The nanobody in this study covered one face of a DUF982 domain-containing protein from Bradyrhizobium, where a helix lies alongside a pair of strands. Alanine, leucine and valine side chains give this surface a nonpolar floor, flanked mostly by lysine and arginine. All structures and binding outcomes described here were computed, and none was measured in an assay.

Target sequence: MFVVRLKRPNEDFDFKTFDSAKAALARFRAAQKLLIDGGLEGCALFEARAGDAESAVAMVNQGTAVLIDSNLGSGAPPQTSARTA

Starting nanobody: DVQLVESGGGLVNPGGSLRLSCAASGRTISSDAMGWFRQAPGKEREFVVAISGGGSTKDAVSLEGRFTISRDNAKNTVYLQINSLRPEDTAVYYCASDDWLFDFLSPDEDNYDYWGQGTLVTVSS

Predicted structure:
């Protein structure tokens, strides 16, 4: 499974899961454009070897998902880790 | 249980105008990103126009501004106004929605989770 993680200003991380890489990449590309426009503080794309969405998000939160790509918005502080397995 | 139902398709003369409707049920779409796509016979589905949750719009440049999206939140409905109809506008027209990146205008169909069954527009030639 794939996971896109967003950080909106003044909100916790928000997650969406995908069965296909194509759909996940399309969402991540849209998030990158929204980040450039200042609508996000960050976005990340992960691959998680999980059988359901809840487990995939848990792997991202536990740092056991594979980070594919990530971006930070203008003015957001660098994060210490976007996470890799 | 989210449903999008398009209506208003039919046979129209070239140069005419047509308004399609997309009625939503199972959720309120007032803050969703909404898009119209179309698929002509033998072609891939293509982007027509979208409206963001904030009300900004984007249309396909190749369509020369002939297509306008609008939203009626009281009716939980979006519309597609098609002007100066041409035979090449003959297609099945689809309504799509997204509640996750609702403040982003996407021409990419993979950014919309909910889809209607489509309504056929035929422009006589």
């Amino acid at each position: 499974m794939f996971v896109v993680r967003l950080k909106r200003p003044n909100e916790d991380f928000d997650f969406k899961t995908f069965d296909s890489a194509k759909a996940a990449l399309a969402r991540f590309r849209a998030a990158q454009k929204l980040l450039i426009d200042g609508g996000l503080e960050g976005c990340a794309l992960f691959e998680a070897r999980a059988g359901d969405a809840e487990s995939a998000v848990a792997m991202v939160n536990q740092g056991t998902a594979v980070l594919i790509d990530s971006n930070l918005g203008s003015g957001a502080p660098p994060q210490t880790s976007a996470r890799t397995a | 249980d989210v449903q999008l139902v398009e209506s208003g398709g039919g046979l129209v003369n070239p140069g005419g105008s047509l308004r399609l409707s997309c009625a939503a049920s199972g959720r309120t779409i007032s803050s969703d990103a909404m898009g119209w796509f179309r698929q002509a016979p033998g072609k891939e589905r293509e982007f027509v126009v979208a409206i963001s949750g904030g009300g900004s719009t984007k249309d396909a440049v190749s369509l020369e501004g002939r297509f306008t999206i609008s939203r009626d939140n009281a009716k939980n409905t979006v519309y597609l106004q098609i002007n100066s109809l041409r035979p090449e506008d003959t297609a099945v027209y689809y309504c799509a929605s997204d509640d996750w990146l609702f403040d982003f205008l996407s021409p990419d169909e993979d950014n919309y989770d909910y889809w209607g069954q489509g309504t056929l527009v035929t422009v006589s030639s």

Residues are numbered sequentially along each chain, not by an antibody scheme. The starting binder engaged the target through CDR3. Its W100 packed against target V4, L6, D14, F15, K16 and R27, hydrogen-bonding to D14 and, through the backbone, to R8. Binder L101 and F104 lay on the helix, and N111 met target R27. Binder D98, D110 and D113 formed salt bridges with target R27, K22, and both K16 and R27, respectively. Each variant was built on the best design so far, the incumbent, and compared with it.

## Variant 1: positions 101, 102 and 104

With L101->W, F102->R and F104->T, computed binding went down sharply. Binder L101 had rested on target A30, and F104 on A30 and K33, while F102 had no steady contact. The variant could not be placed reliably. Crowding by tryptophan, lost nonpolar area at 104 or added positive charge could each have contributed.

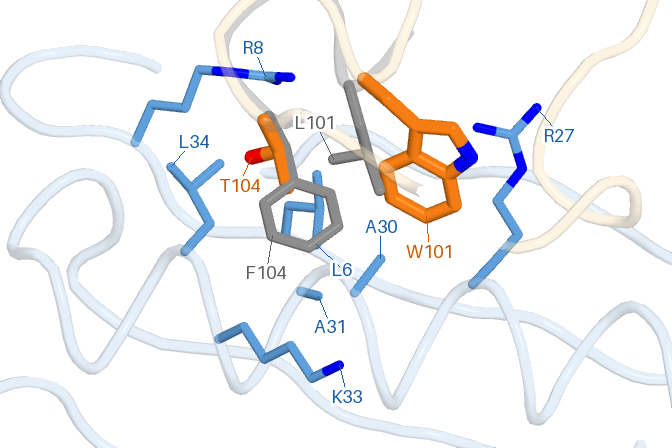
L101->W and F104->T (old side chains gray, new orange) laid onto the earlier pose near target R27, A30, K33 and L34 (blue). The close-ups each come from a single predicted structure, whose polar contacts are dashed; the text goes by what most predictions agree on, which may be fewer bonds.

## Variant 2: positions 101, 108 and 110

The combination of L101->R, D108->P and D110->L also took computed binding far down, leaving no dependable pose. Binder D108 had only grazed target A26, but D110 had packed there and paired with K22. Leucine cannot form that salt bridge, and arginine at 101 probably suited the nonpolar A30 poorly.

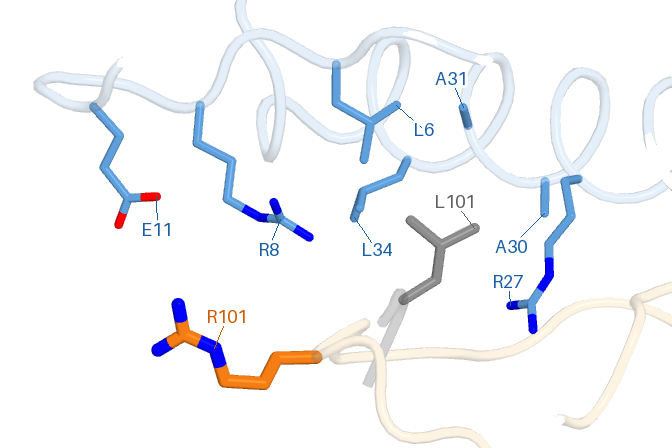
L101->R laid onto the earlier pose near target L6, R8, R27 and A30.

## Variant 3: positions 28, 52 and 104

T28->S in CDR1, S52->N in CDR2 and F104->Y in CDR3 were made together, and computed binding went up. Neither 28 nor 52 touched the target steadily, before or after. Y104 kept the packing on target A30 and K33 and extended it to L34, while binder L101 gained R27. Tyrosine was the likeliest contributor, although its effect was not isolated. All three substitutions were carried forward.

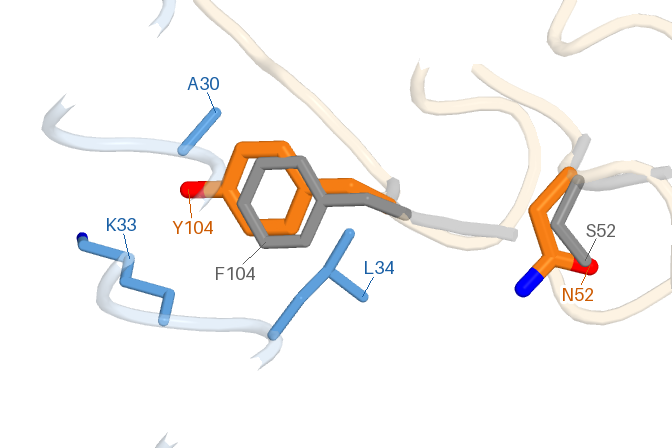
F104->Y and S52->N, shown with target A30, K33 and L34.

## Variant 4: position 112

Y112->V alone sent computed binding steeply down, and no reliable complex emerged. The tyrosine had made only glancing contact with target R27, too little to explain the loss. It may instead have supported the shape of CDR3.

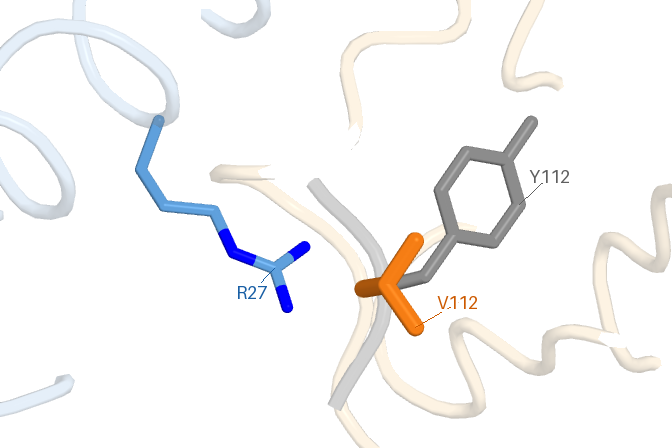
Y112->V laid onto the earlier pose beside target R27.

## Variant 5: positions 98, 104 and 111

After D98->E, Y104->K and N111->Y, computed binding went down heavily. Binder D98 had paired with target R27, Y104 had covered the helix, and N111 had made hydrogen bonds involving the backbone with A26 and R27. Longer or bulkier replacements may have upset the geometry around R27, but the new pose was too uncertain to show this.

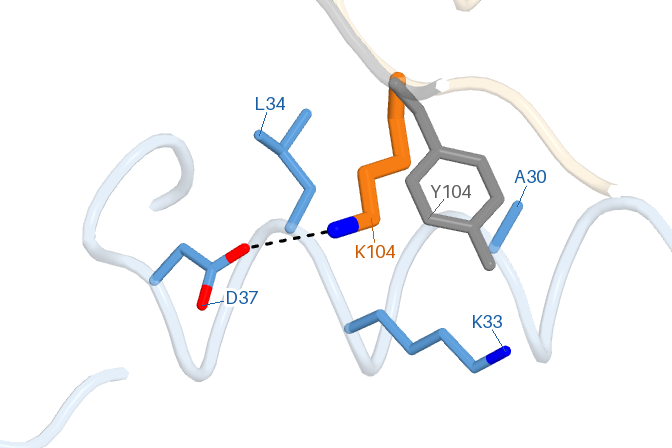
Y104->K with target A30, K33, L34 and D37.

## Variant 6: position 101

L101->P brought computed binding a long way down, with no trustworthy pose. In the incumbent, this leucine packed on target R27, A30 and L34. Proline has less reach and restricts the backbone directly beside binder W100, and either property could have been responsible.

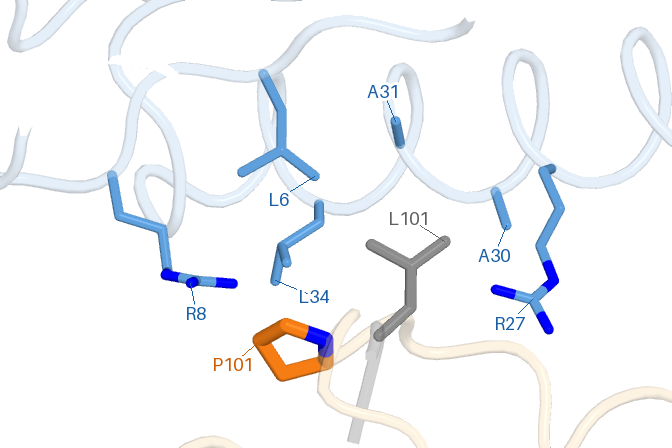
L101->P among target L6, R27, A30 and L34.

## Variant 7: positions 110, 111 and 112

The adjacent substitutions D110->Y, N111->G and Y112->I drove computed binding far down. They removed the acid that paired with target K22, the amide beside A26 and the ring whose replacement had already been costly in variant 4. No convincing complex remained, and their effects could not be separated.

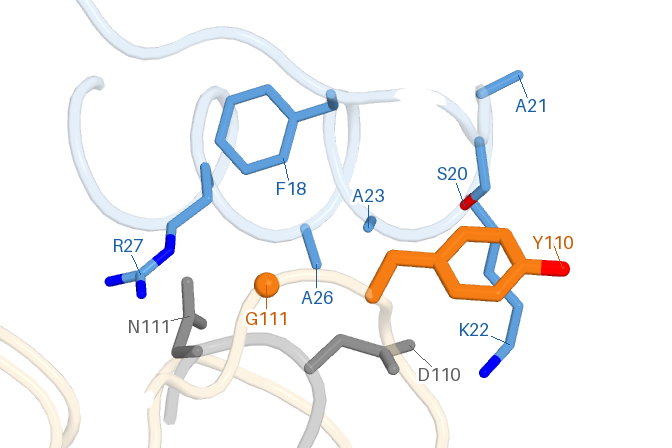
D110->Y and N111->G laid onto the earlier pose near target K22, A23, A26 and R27.

## Variant 8: position 111

Computed binding went down markedly with N111->D, and the binder's placement became uncertain. The asparagine had hydrogen-bonded to the backbone of target A26. Aspartate is almost the same size, but its side chain cannot donate a hydrogen bond to a carbonyl. That difference may have outweighed any attraction to nearby R27.

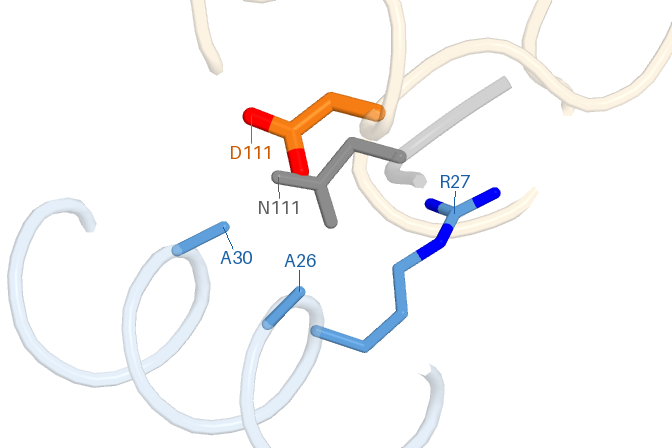
N111->D beside target A26, R27 and A30.

## Variant 9: positions 101, 104 and 110

L101->F, Y104->G and D110->N together pushed computed binding far down, without a credible pose. Glycine left no side chain to cover target A30, K33 and L34, and asparagine lacked the charge to pair with K22. These losses masked whether phenylalanine could fit at 101.

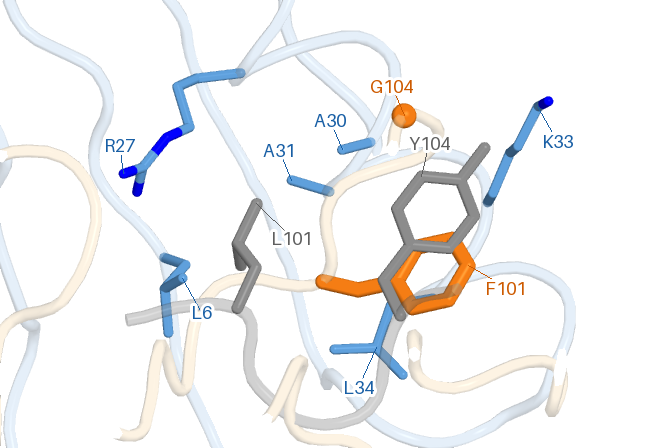
L101->F and Y104->G against target R27, A30, K33 and L34.

## Variant 10: positions 100, 101 and 110

When W100->V, L101->W and D110->Q were combined, computed binding went down drastically. Valine was probably too small to span the target's strands and R27 as W100 had, and glutamine gave up the salt bridge to K22. Nothing suggested that a tryptophan one position along compensated, and no pose was dependable.

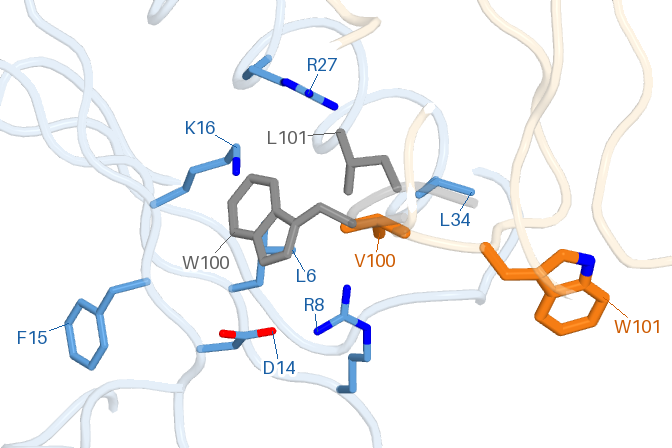
W100->V and L101->W laid onto the earlier pose near target L6, D14, K16 and R27.

## Variant 11: position 100

W100->L by itself took computed binding sharply down, leaving the complex unresolved. Leucine kept the position nonpolar but had neither the broad indole face that lay against the target's strands nor a donor for D14. Hydrophobicity alone appeared insufficient.

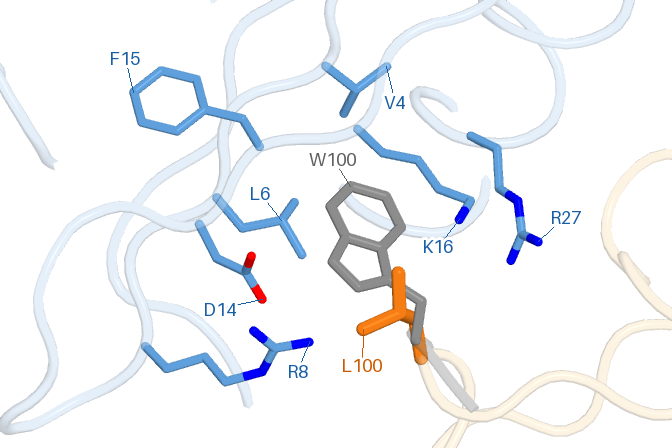
W100->L laid onto the earlier pose among target V4, L6, D14, F15 and K16.

## Variant 12: positions 101, 104 and 111

For L101->Q, Y104->K and N111->Q, computed binding went down by a wide margin. Polar side chains replaced both residues that had packed on target A30 and L34, and the longer amide at 111 may have overshot the backbone of A26. Without a reliable pose, these explanations remained tentative.

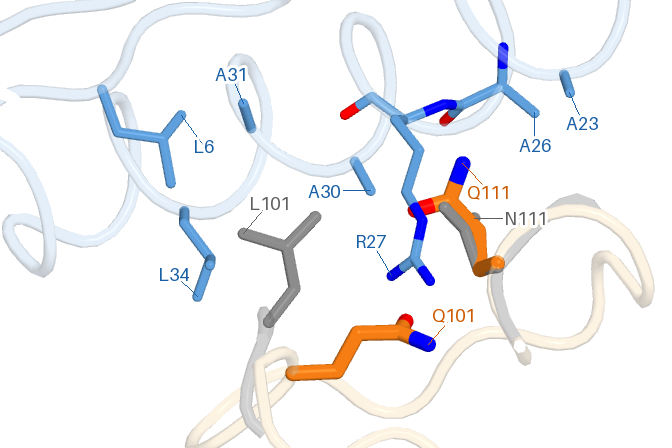
L101->Q and N111->Q near target A26, R27, A30 and L34.

## Variant 13: position 104

Made alone, Y104->K moved computed binding down, though less than in the combinations. Lysine still packed on target K33 and L34 and formed a salt bridge with D37, while binder L101 gained A31. Position 104 lost A30, however, and an exposed ion pair apparently did not repay the missing ring. The larger falls in variants 5 and 12 therefore probably involved their other substitutions.

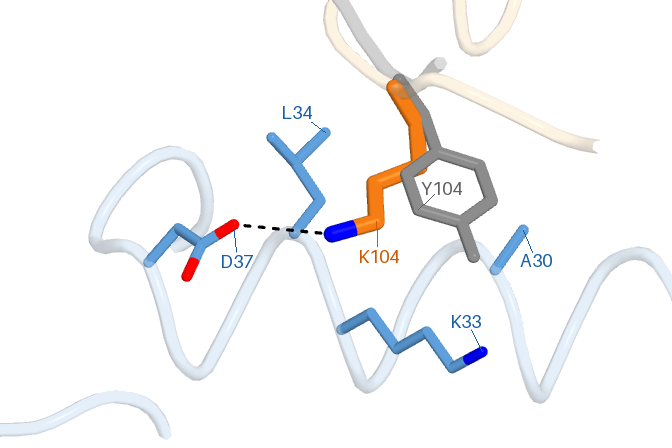
Y104->K alongside target A30, K33, L34 and D37.

## Variant 14: position 100

With W100->N, computed binding went far down and no stable placement was found. Asparagine can donate a hydrogen bond, as tryptophan had to target D14, but offers little surface to V4, L6 or F15. Taken with the leucine result, this suggested that the site needed the large ring.

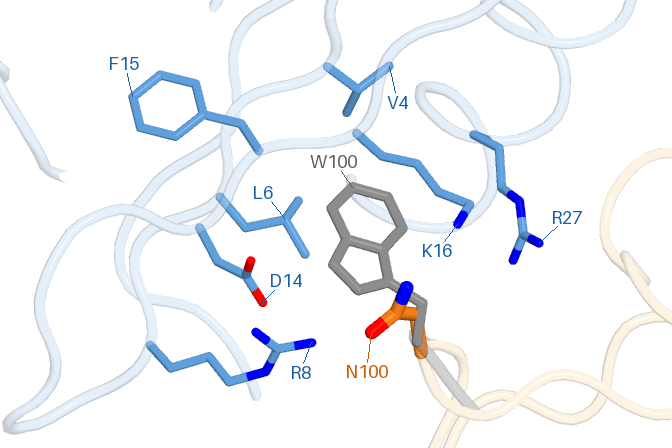
W100->N laid onto the earlier pose among target V4, L6, D14, F15 and K16.

## Variant 15: position 113

D113->E sent computed binding down severely, and the pose could no longer be trusted. The aspartate had bridged target K16 and R27. Because glutamate keeps the charge, its extra methylene presumably misplaced the carboxylate or disturbed the loop.

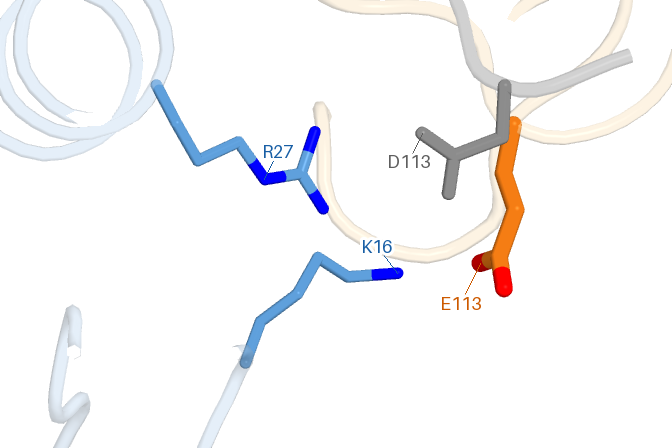
D113->E with target K16 and R27.

## Variant 16: position 102

Following F102->P, computed binding went up substantially. Neither residue contacted the target steadily, so direct packing did not explain the gain. Elsewhere, binder D110 gained target A23, and L101 left R27 and now lay against L6, A30, A31 and L34. Proline may have steadied the loop in a shape that seated this leucine better. The variant became the incumbent.

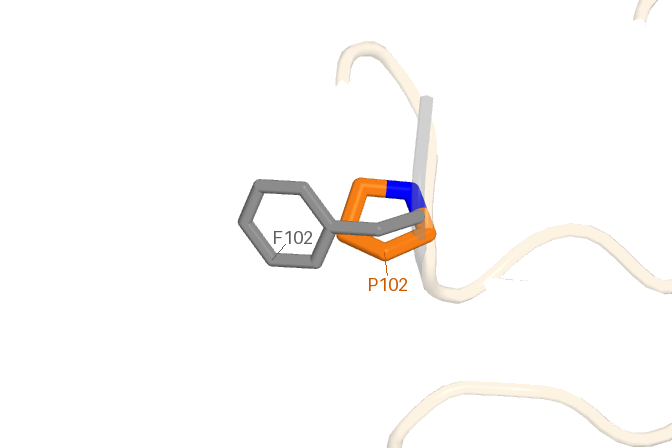
F102->P, with no target residue near enough to be drawn.

## Variant 17: positions 101, 103 and 111

L101->W, D103->L and N111->P took computed binding steeply down, with no reliable pose. Binder D103 had merely brushed target L34. More plausibly, tryptophan crowded the leucine's site between L6 and the helix, or proline, which has no hydrogen to donate, broke the bonding to A26 and R27.

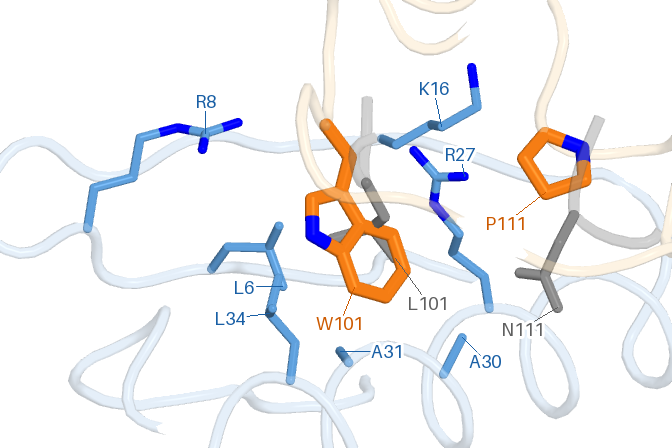
L101->W and N111->P near target L6, R27, A30 and L34.

## Variant 18: position 104

Y104->W caused computed binding to go down. Tryptophan packed on the same target residues as tyrosine, A30, K33 and L34, so the contacts did not account for the decline. The larger ring may simply have fitted the helix less well.

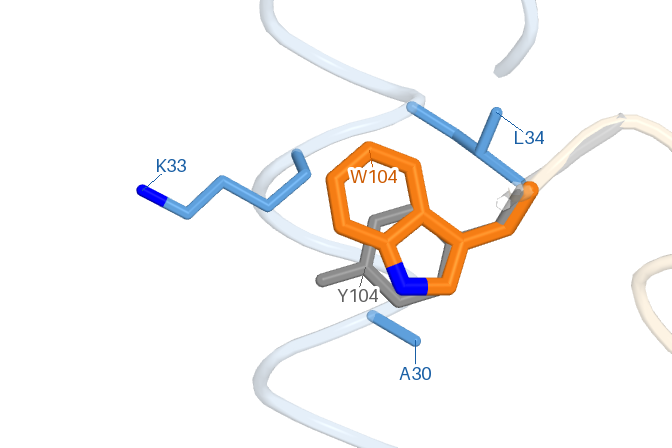
Y104->W against target A30, K33 and L34.

## What the predictions favored

The best design overall was variant 16, carrying T28->S, S52->N, F102->P and F104->Y. Its interface was modelled with confidence, and its computed binding was far above that of the starting nanobody.

Final nanobody: DVQLVESGGGLVNPGGSLRLSCAASGRSISSDAMGWFRQAPGKEREFVVAINGGGSTKDAVSLEGRFTISRDNAKNTVYLQINSLRPEDTAVYYCASDDWLPDYLSPDEDNYDYWGQGTLVTVSS

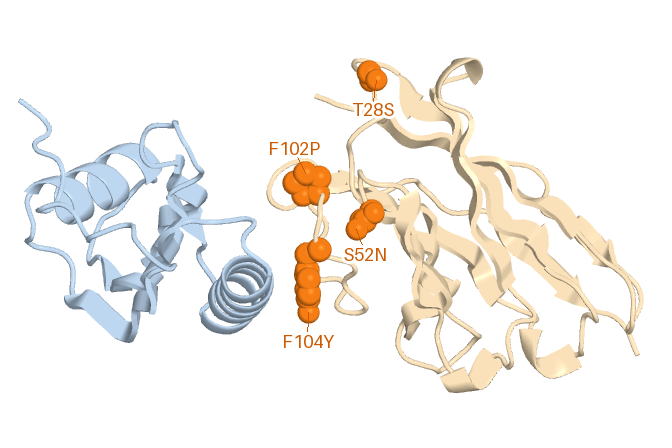
The final complex, with the target pale blue, the binder pale orange and side chains that differ from the start as orange spheres.

The predictions favored nonpolar packing bordered by precisely placed polar groups. The binder needed tryptophan at 100 to cover the target's strands and hydrogen-bond to D14. Leucine at 101 suited the space among target L6, A30, A31 and L34, although only proline was tested against it alone. Tyrosine at 104 outperformed lysine and tryptophan on the helix, and proline at 102 helped without a steady contact of its own.

Around this core, the predictions favored asparagine at binder position 111 for the backbone of target A26, and aspartate at 113 for K16 and R27. Binder D98 and D110 supplied salt bridges to target R27 and K22, though neither was changed in isolation. The substitutions to avoid were smaller residues at 100, proline at 101, valine in place of Y112, and even the conservative N111->D and D113->E.